Q: An aspartate sits among the hydrophobic side chains of one target helix, at the site this 85-residue minibinder is modelled to cover. The target is a toxin from Pseudomonadota, or possibly one domain of it.

Target: MPHKVLLLPAAGRDLDAIAVATMQQWGTAQARHYLAAMRASISSLADFPLRNPVYRSEGREFRQLLCGHHLVFYLVVEDTVQIIRILHERMDIDRHL

Starting binder: SNETWEELKDWFEKILKALKKIVSEGDIPDKTRKKLFDLIAEVEKALKERDRKKAIKNMFKLLNFYAKVAKKYGLKSFFFEVLNN

Predicted structure:
């Protein structure tokens, strides 16, 4: 059975910031393709969300999905995938997670 | 990759559709709502004129202001709304 995918508020702000930044840095065409790929990757978490690696931060565990230059951090709670943050791979993850 | 005018216009119209829905439904001050709709209208005008440079400039102006409003009033992601449509 597929999981529901829920974008929590901070991840929503992350996504909007990524959309704006990629349009500014790469132009609208490349941003559109990148963001469509990110959408597809996030949507794929509805199926088999536990197959991705665990990331451990300060005694807490998160699942991580690499999408291009960003890491999608999420938790699986019952039948829901909760997207917590979407952070650039070069960020200090522990500081922002 | 090259982006046609039609591809850019379609992409921007999806963003504007998402923003209109969020802004009309959002619990925000009337003055702020009016400013958001005015910025939306400026993007729409540039699209109608087929002015790529002005459309892009006005879209960034709109999205940057939206980011401030969304953080302040707890509005949802405009791009996640685009993804779900």

How does the binder meet that aspartate?

A: The aspartate is target D16, and it forms hydrogen bonds with binder S77 and the backbone of F78 and F79, where the binder's fourth helix begins. The binder's third helix lies along target V20, M23 and Q24, and its first helix meets T28 and R32. Every structure and binding effect here is computed, not measured.

Q: Does the swap F80R loosen the binder's hold on the target?

A: No, the predicted hold is about the same. In the fourth helix, F80 rests against target L7 and L15, and arginine keeps only L7. Binder K71 also loses target R13, but new contacts appear with target G12, T28 and A31, which may offset the losses. The starting design remains the current lead.

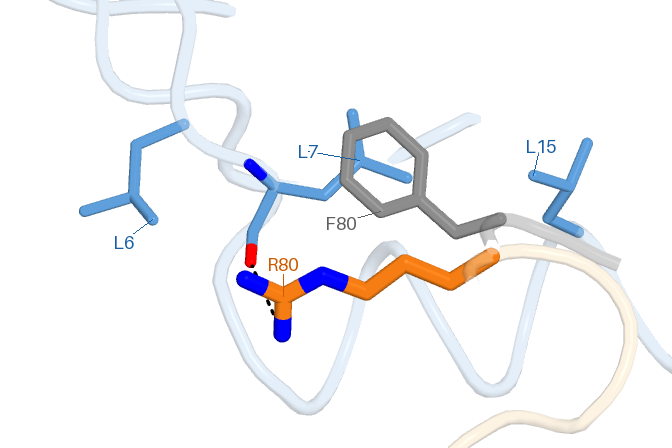
F80R beside target L6, L7 and L15, with the old side chain gray, the new one orange and target residues blue. These views use one predicted model apiece and draw its polar contacts as dashes; only those that persist from model to model count as bonds in the text.

Q: Do E3I and F78S together strengthen binding?

A: No, predicted binding gets far weaker. Binder E3, in the opening loop, makes a hydrogen bond to target T28 and a salt bridge to R32. Isoleucine can make neither and touches only A29. At binder position 78, serine keeps the backbone bond to target D16 and adds another hydrogen bond, but gives up the ring's packing. Either swap could be responsible, and neither is kept.

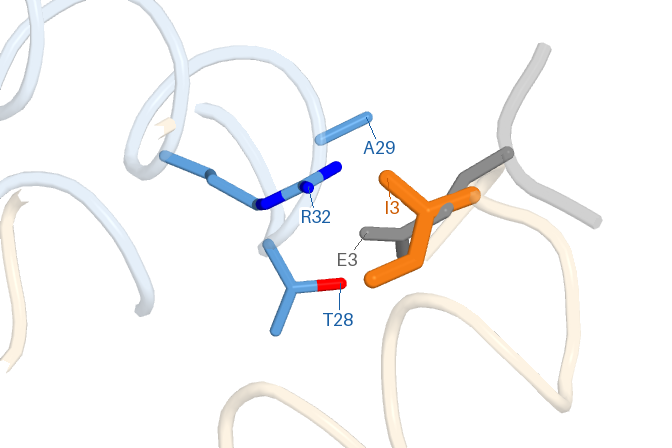
E3I with target T28, A29 and R32.

Q: How does a design with W11K and L83R fare against the current lead?

A: It is predicted to fare far worse. In the current lead, W11 on the first helix lies against target R32, while L83 on the fourth touches target R39 and bonds to it through the backbone. The new design cannot be placed on the target reliably, so its contacts are unknown. Repulsion between the added positive charges and those arginines is plausible, but the two swaps cannot be judged separately.

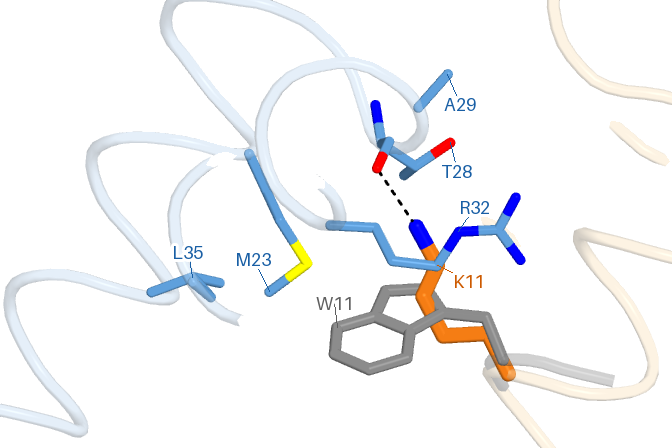
W11K with target M23, T28, A29, R32 and L35.

Q: Do F78R and L83Q reduce the hold?

A: Yes, the modelled hold is reduced. Neither new side chain settles against the target, and the backbone bonds from binder positions 78 and 79 to target D16 both disappear. New contacts with target T28 and A31 apparently do not compensate. Replacing two hydrophobic residues with polar ones may unseat the fourth helix.

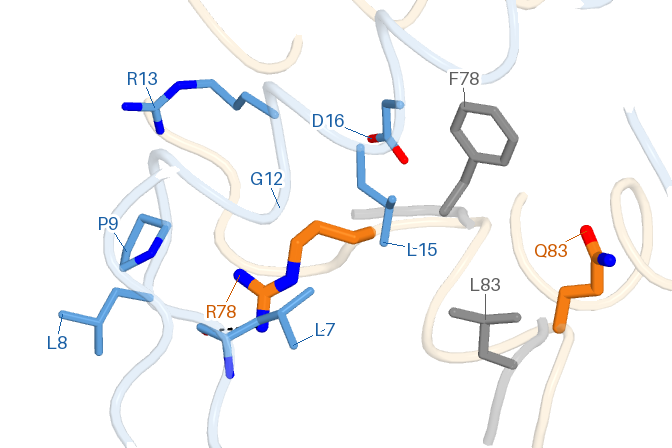
F78R and L83Q with target residues including L7, G12, R13, L15 and D16.

Q: Does F80W strengthen the hold?

A: Yes, it strengthens predicted binding. Tryptophan keeps the contacts with target L7 and L15 and also reaches I42. Its larger ring probably covers this hydrophobic patch more completely. The F80W design becomes the current lead.

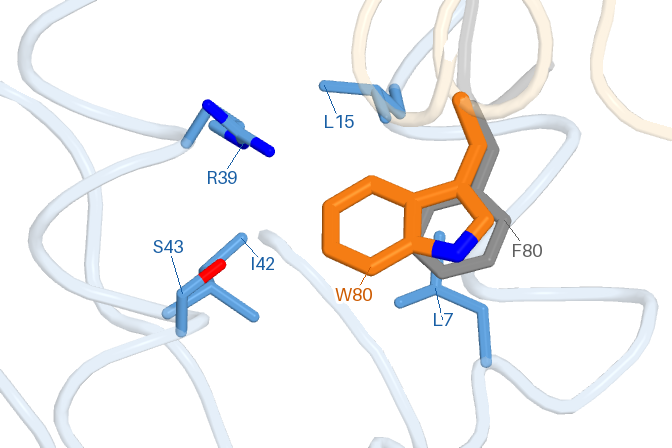
F80W with target L7, L15, R39, I42 and S43.

Q: How does A70S compare with that lead?

A: It fares about equally in the predictions. A70, in the binder's third helix, has no lasting contact with the target, and serine only grazes target R13. A small hydroxyl at the rim seems to add little, so alanine stays.

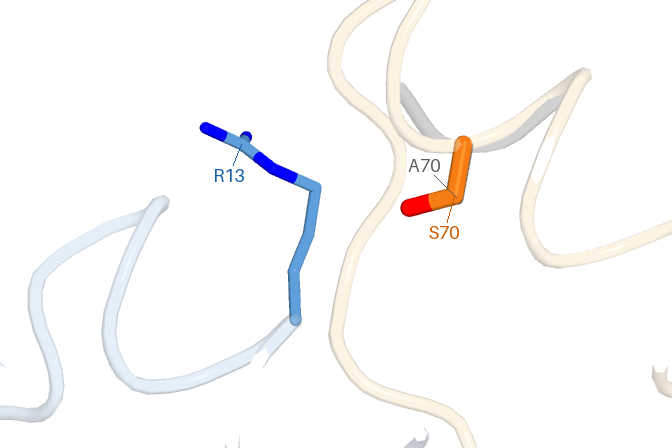
A70S beside target R13.

Q: Does E7Y weaken the hold?

A: No, the computed hold is essentially unaffected. E7 on the binder's first helix only brushes target R32, whereas tyrosine lies against both A29 and R32. However, binder E3 loses its salt bridge to R32. The gain and loss may cancel, and the swap is not kept.

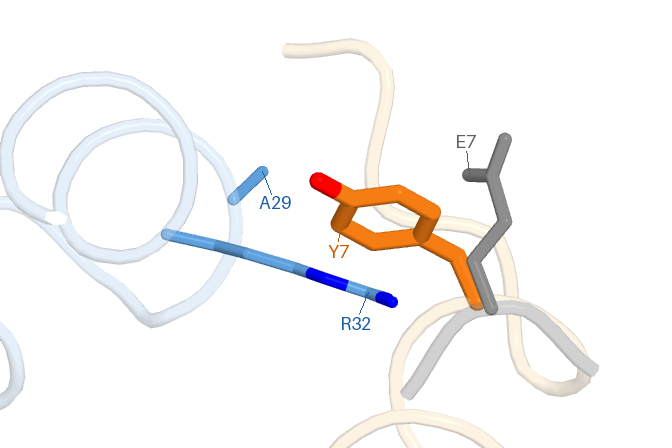
E7Y with target A29 and R32.

Q: Does S1D make binding stronger?

A: No, predicted binding stays roughly where it is. The binder's first residue skims target A29 and Q30 as serine, and only A29 as aspartate. Binder E7 gains a salt bridge to target R32 and binder I56 meets target T28, but these contacts bring no clear benefit. The current lead still carries F80W alone.

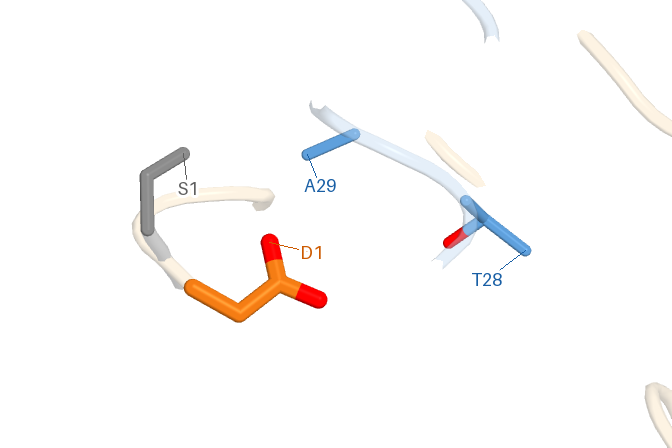
S1D near target T28 and A29.

Q: How does the design with F12P and N64M fare?

A: It is expected to fare worse. Binder F12 leans on target T28, and proline loses that contact. Binder W11 also leaves T28, and E3 loses its salt bridge to target R32. Position 64, in the third helix, hardly reaches target V20 with either side chain. Proline lacks the backbone hydrogen a helix needs, so a disturbed first helix is the likelier cause, though the pairing leaves that unproven.

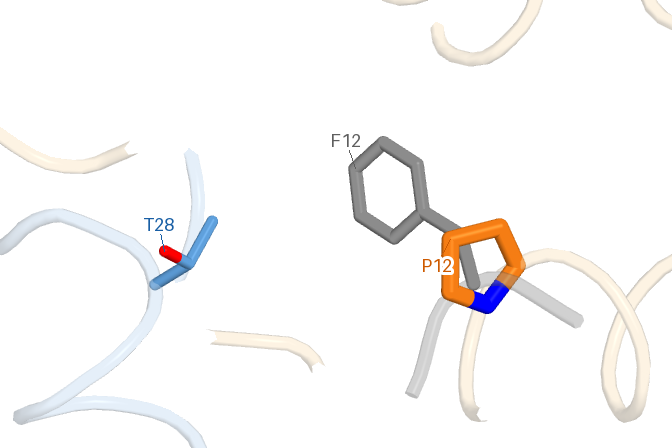
F12P beside target T28.

Q: Do W5F and F60L together reduce the hold?

A: No, the predicted hold becomes firmer. Position 5, in the first helix, makes no consistent target contact with either ring. In the third helix, leucine at 60 keeps target M23 and Q24 but lets go of V20, while binder I56 gains target T28. The smaller side chains may let the helices settle differently, but the contacts do not clearly explain the gain or assign it to one swap. Both join F80W in the current lead.

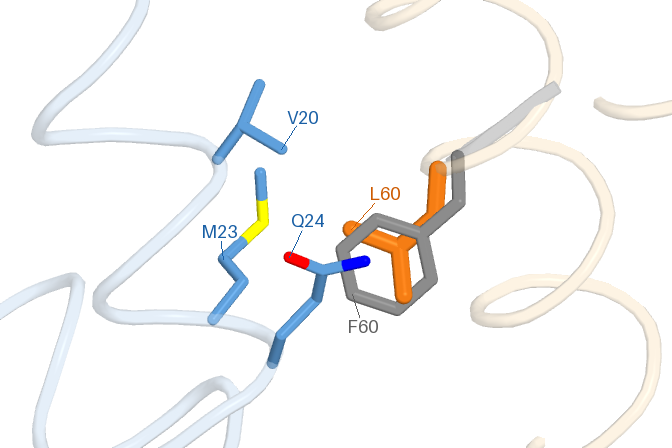
F60L with target V20, M23 and Q24.

Q: Does K71A strengthen binding?

A: No, modelled binding is roughly unchanged. K71, in the binder's third helix, runs alongside target R13, which alanine scarcely reaches. A contact between two positively charged side chains may be worth little to begin with. The current lead keeps its lysine.

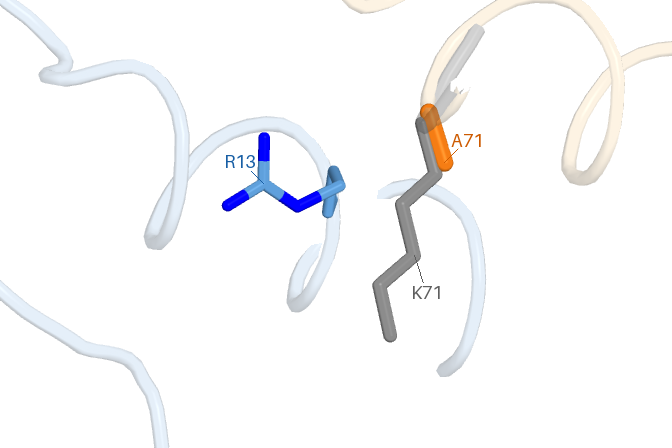
K71A beside target R13.

Q: How does L60K fare against the current lead?

A: It fares worse in the predictions. Lysine still touches target Q24 but loses M23. The methionine offers a nonpolar surface, which probably suits leucine better than a side chain whose charged tip needs water. Leucine stays.

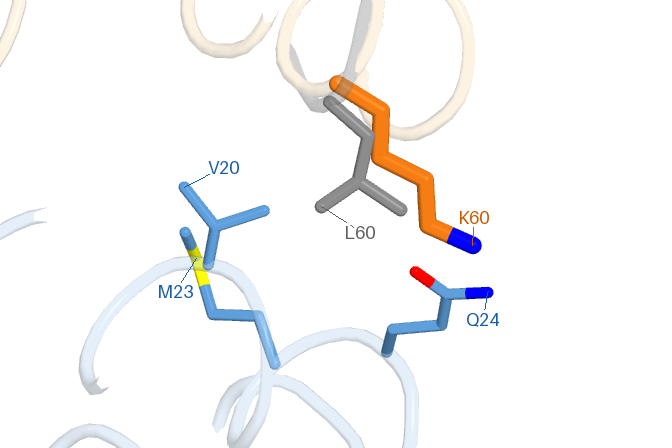
L60K with target V20, M23 and Q24.

Q: Does F12Y loosen the hold?

A: Yes, the computed hold is reduced. Tyrosine adds only a hydroxyl, yet its contact with target T28 becomes marginal, and the neighbouring binder W11 loses target M23, A31 and L35. This suggests that the hydroxyl is poorly accommodated and shifts how the first helix sits. Phenylalanine stays.

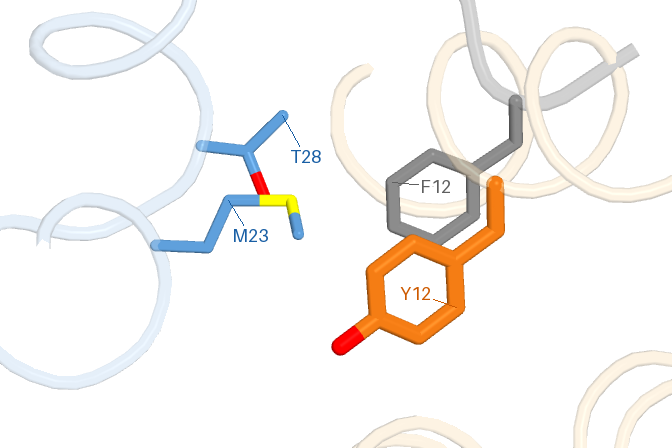
F12Y with target M23 and T28.

Q: Does F79M strengthen the hold?

A: Yes, binding is predicted to strengthen. In the current lead, F79 touches target L15 and L35 and bonds to D16 through its backbone. Methionine keeps all of that and adds A19. Nearby, binder W80 gains target R39, and binder L83 gains target L35. A flexible hydrophobic chain may fit between the target's helices better than a rigid ring, letting its neighbours draw in. F79M is carried forward.

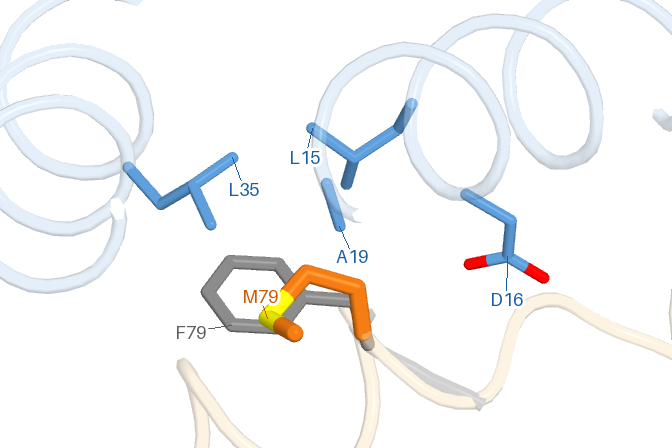
F79M with target L15, D16, A19 and L35.

Q: How does F78R alone fare on this new lead?

A: It is predicted to fare far worse. F78 lies against target D16 and bonds to it through the backbone, whereas arginine loses the bond and only grazes that residue. Contacts gained with target G12 and M23 do not rescue the design. Although arginine looks like a natural partner for aspartate, the ring probably helps hold the backbone where D16 can reach it. The swap is dropped.

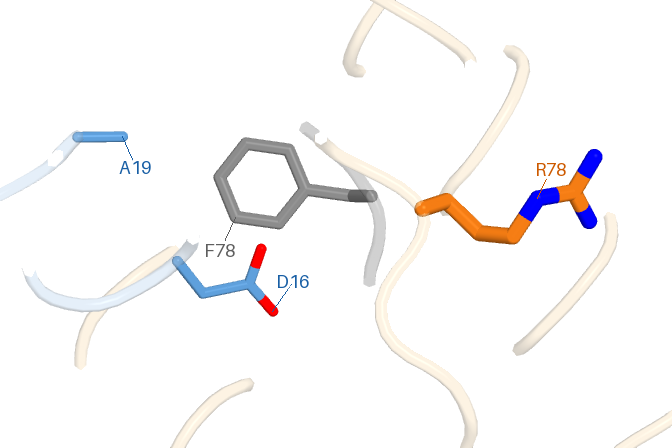
F78R with target D16 and A19.

Q: Does L60F, which restores the starting residue, reduce the hold?

A: No, the expected hold is about the same. Phenylalanine regains target V20, and binder I15 meets target M23. In exchange, binder W11 loses target A31 and L35, and binder I56 loses target T28. Either hydrophobic residue seems to serve here, which cautions against crediting F60L alone for the earlier gain with W5F. The current lead keeps leucine.

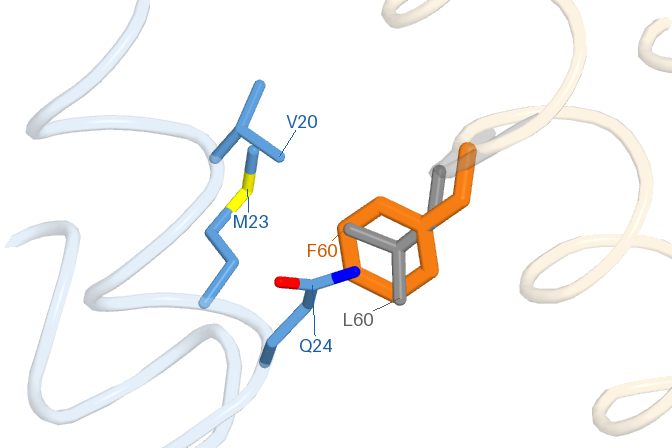
L60F with target V20, M23 and Q24.

Q: Which design ranks best overall?

A: The one carrying W5F, F60L, F79M and F80W. It is predicted to bind far better than the start, and its interface is modelled with confidence.

Its sequence: SNETFEELKDWFEKILKALKKIVSEGDIPDKTRKKLFDLIAEVEKALKERDRKKAIKNMLKLLNFYAKVAKKYGLKSFMWEVLNN

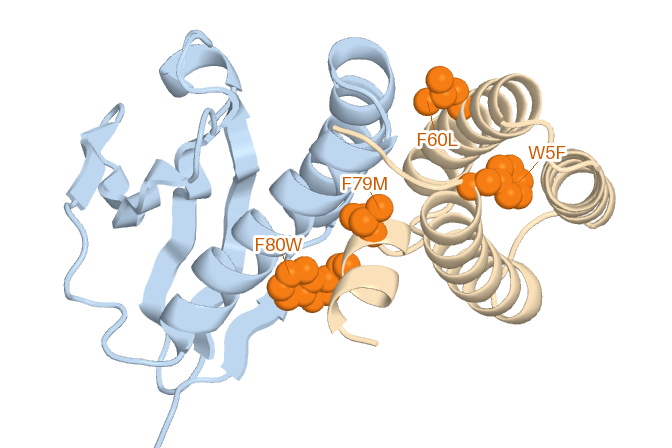
The whole final complex, with the target pale blue, the binder pale orange and the side chains that differ from the start shown as orange spheres.

Q: What does this target want from a binder?

A: The predictions favor a fourth helix that presents the backbone of positions 78 and 79 to target D16, with a further hydrogen bond from S77. Around those bonds they favor hydrophobic side chains: phenylalanine at 78, flexible methionine at 79 against target L15, A19 and L35, and a large tryptophan at 80 reaching target L7 and I42. Binder L83 adds contact with target L35 and R39.

At the other end of the site, the favored design keeps binder E3 paired with target R32, W11 spread from target M23 to L35, and F12 against target T28. The evidence for E3, W11 and L83 comes from paired swaps, so it is less certain. Binder position 60 does well with leucine or phenylalanine against target M23, while the swaps at rim positions 1, 7, 70 and 71 make little difference.

The predictions disfavor arginine at 78, lysine at 60, and tyrosine or probably proline at 12. They also disfavor replacing both W11 and L83 with positive charges next to the target's arginines.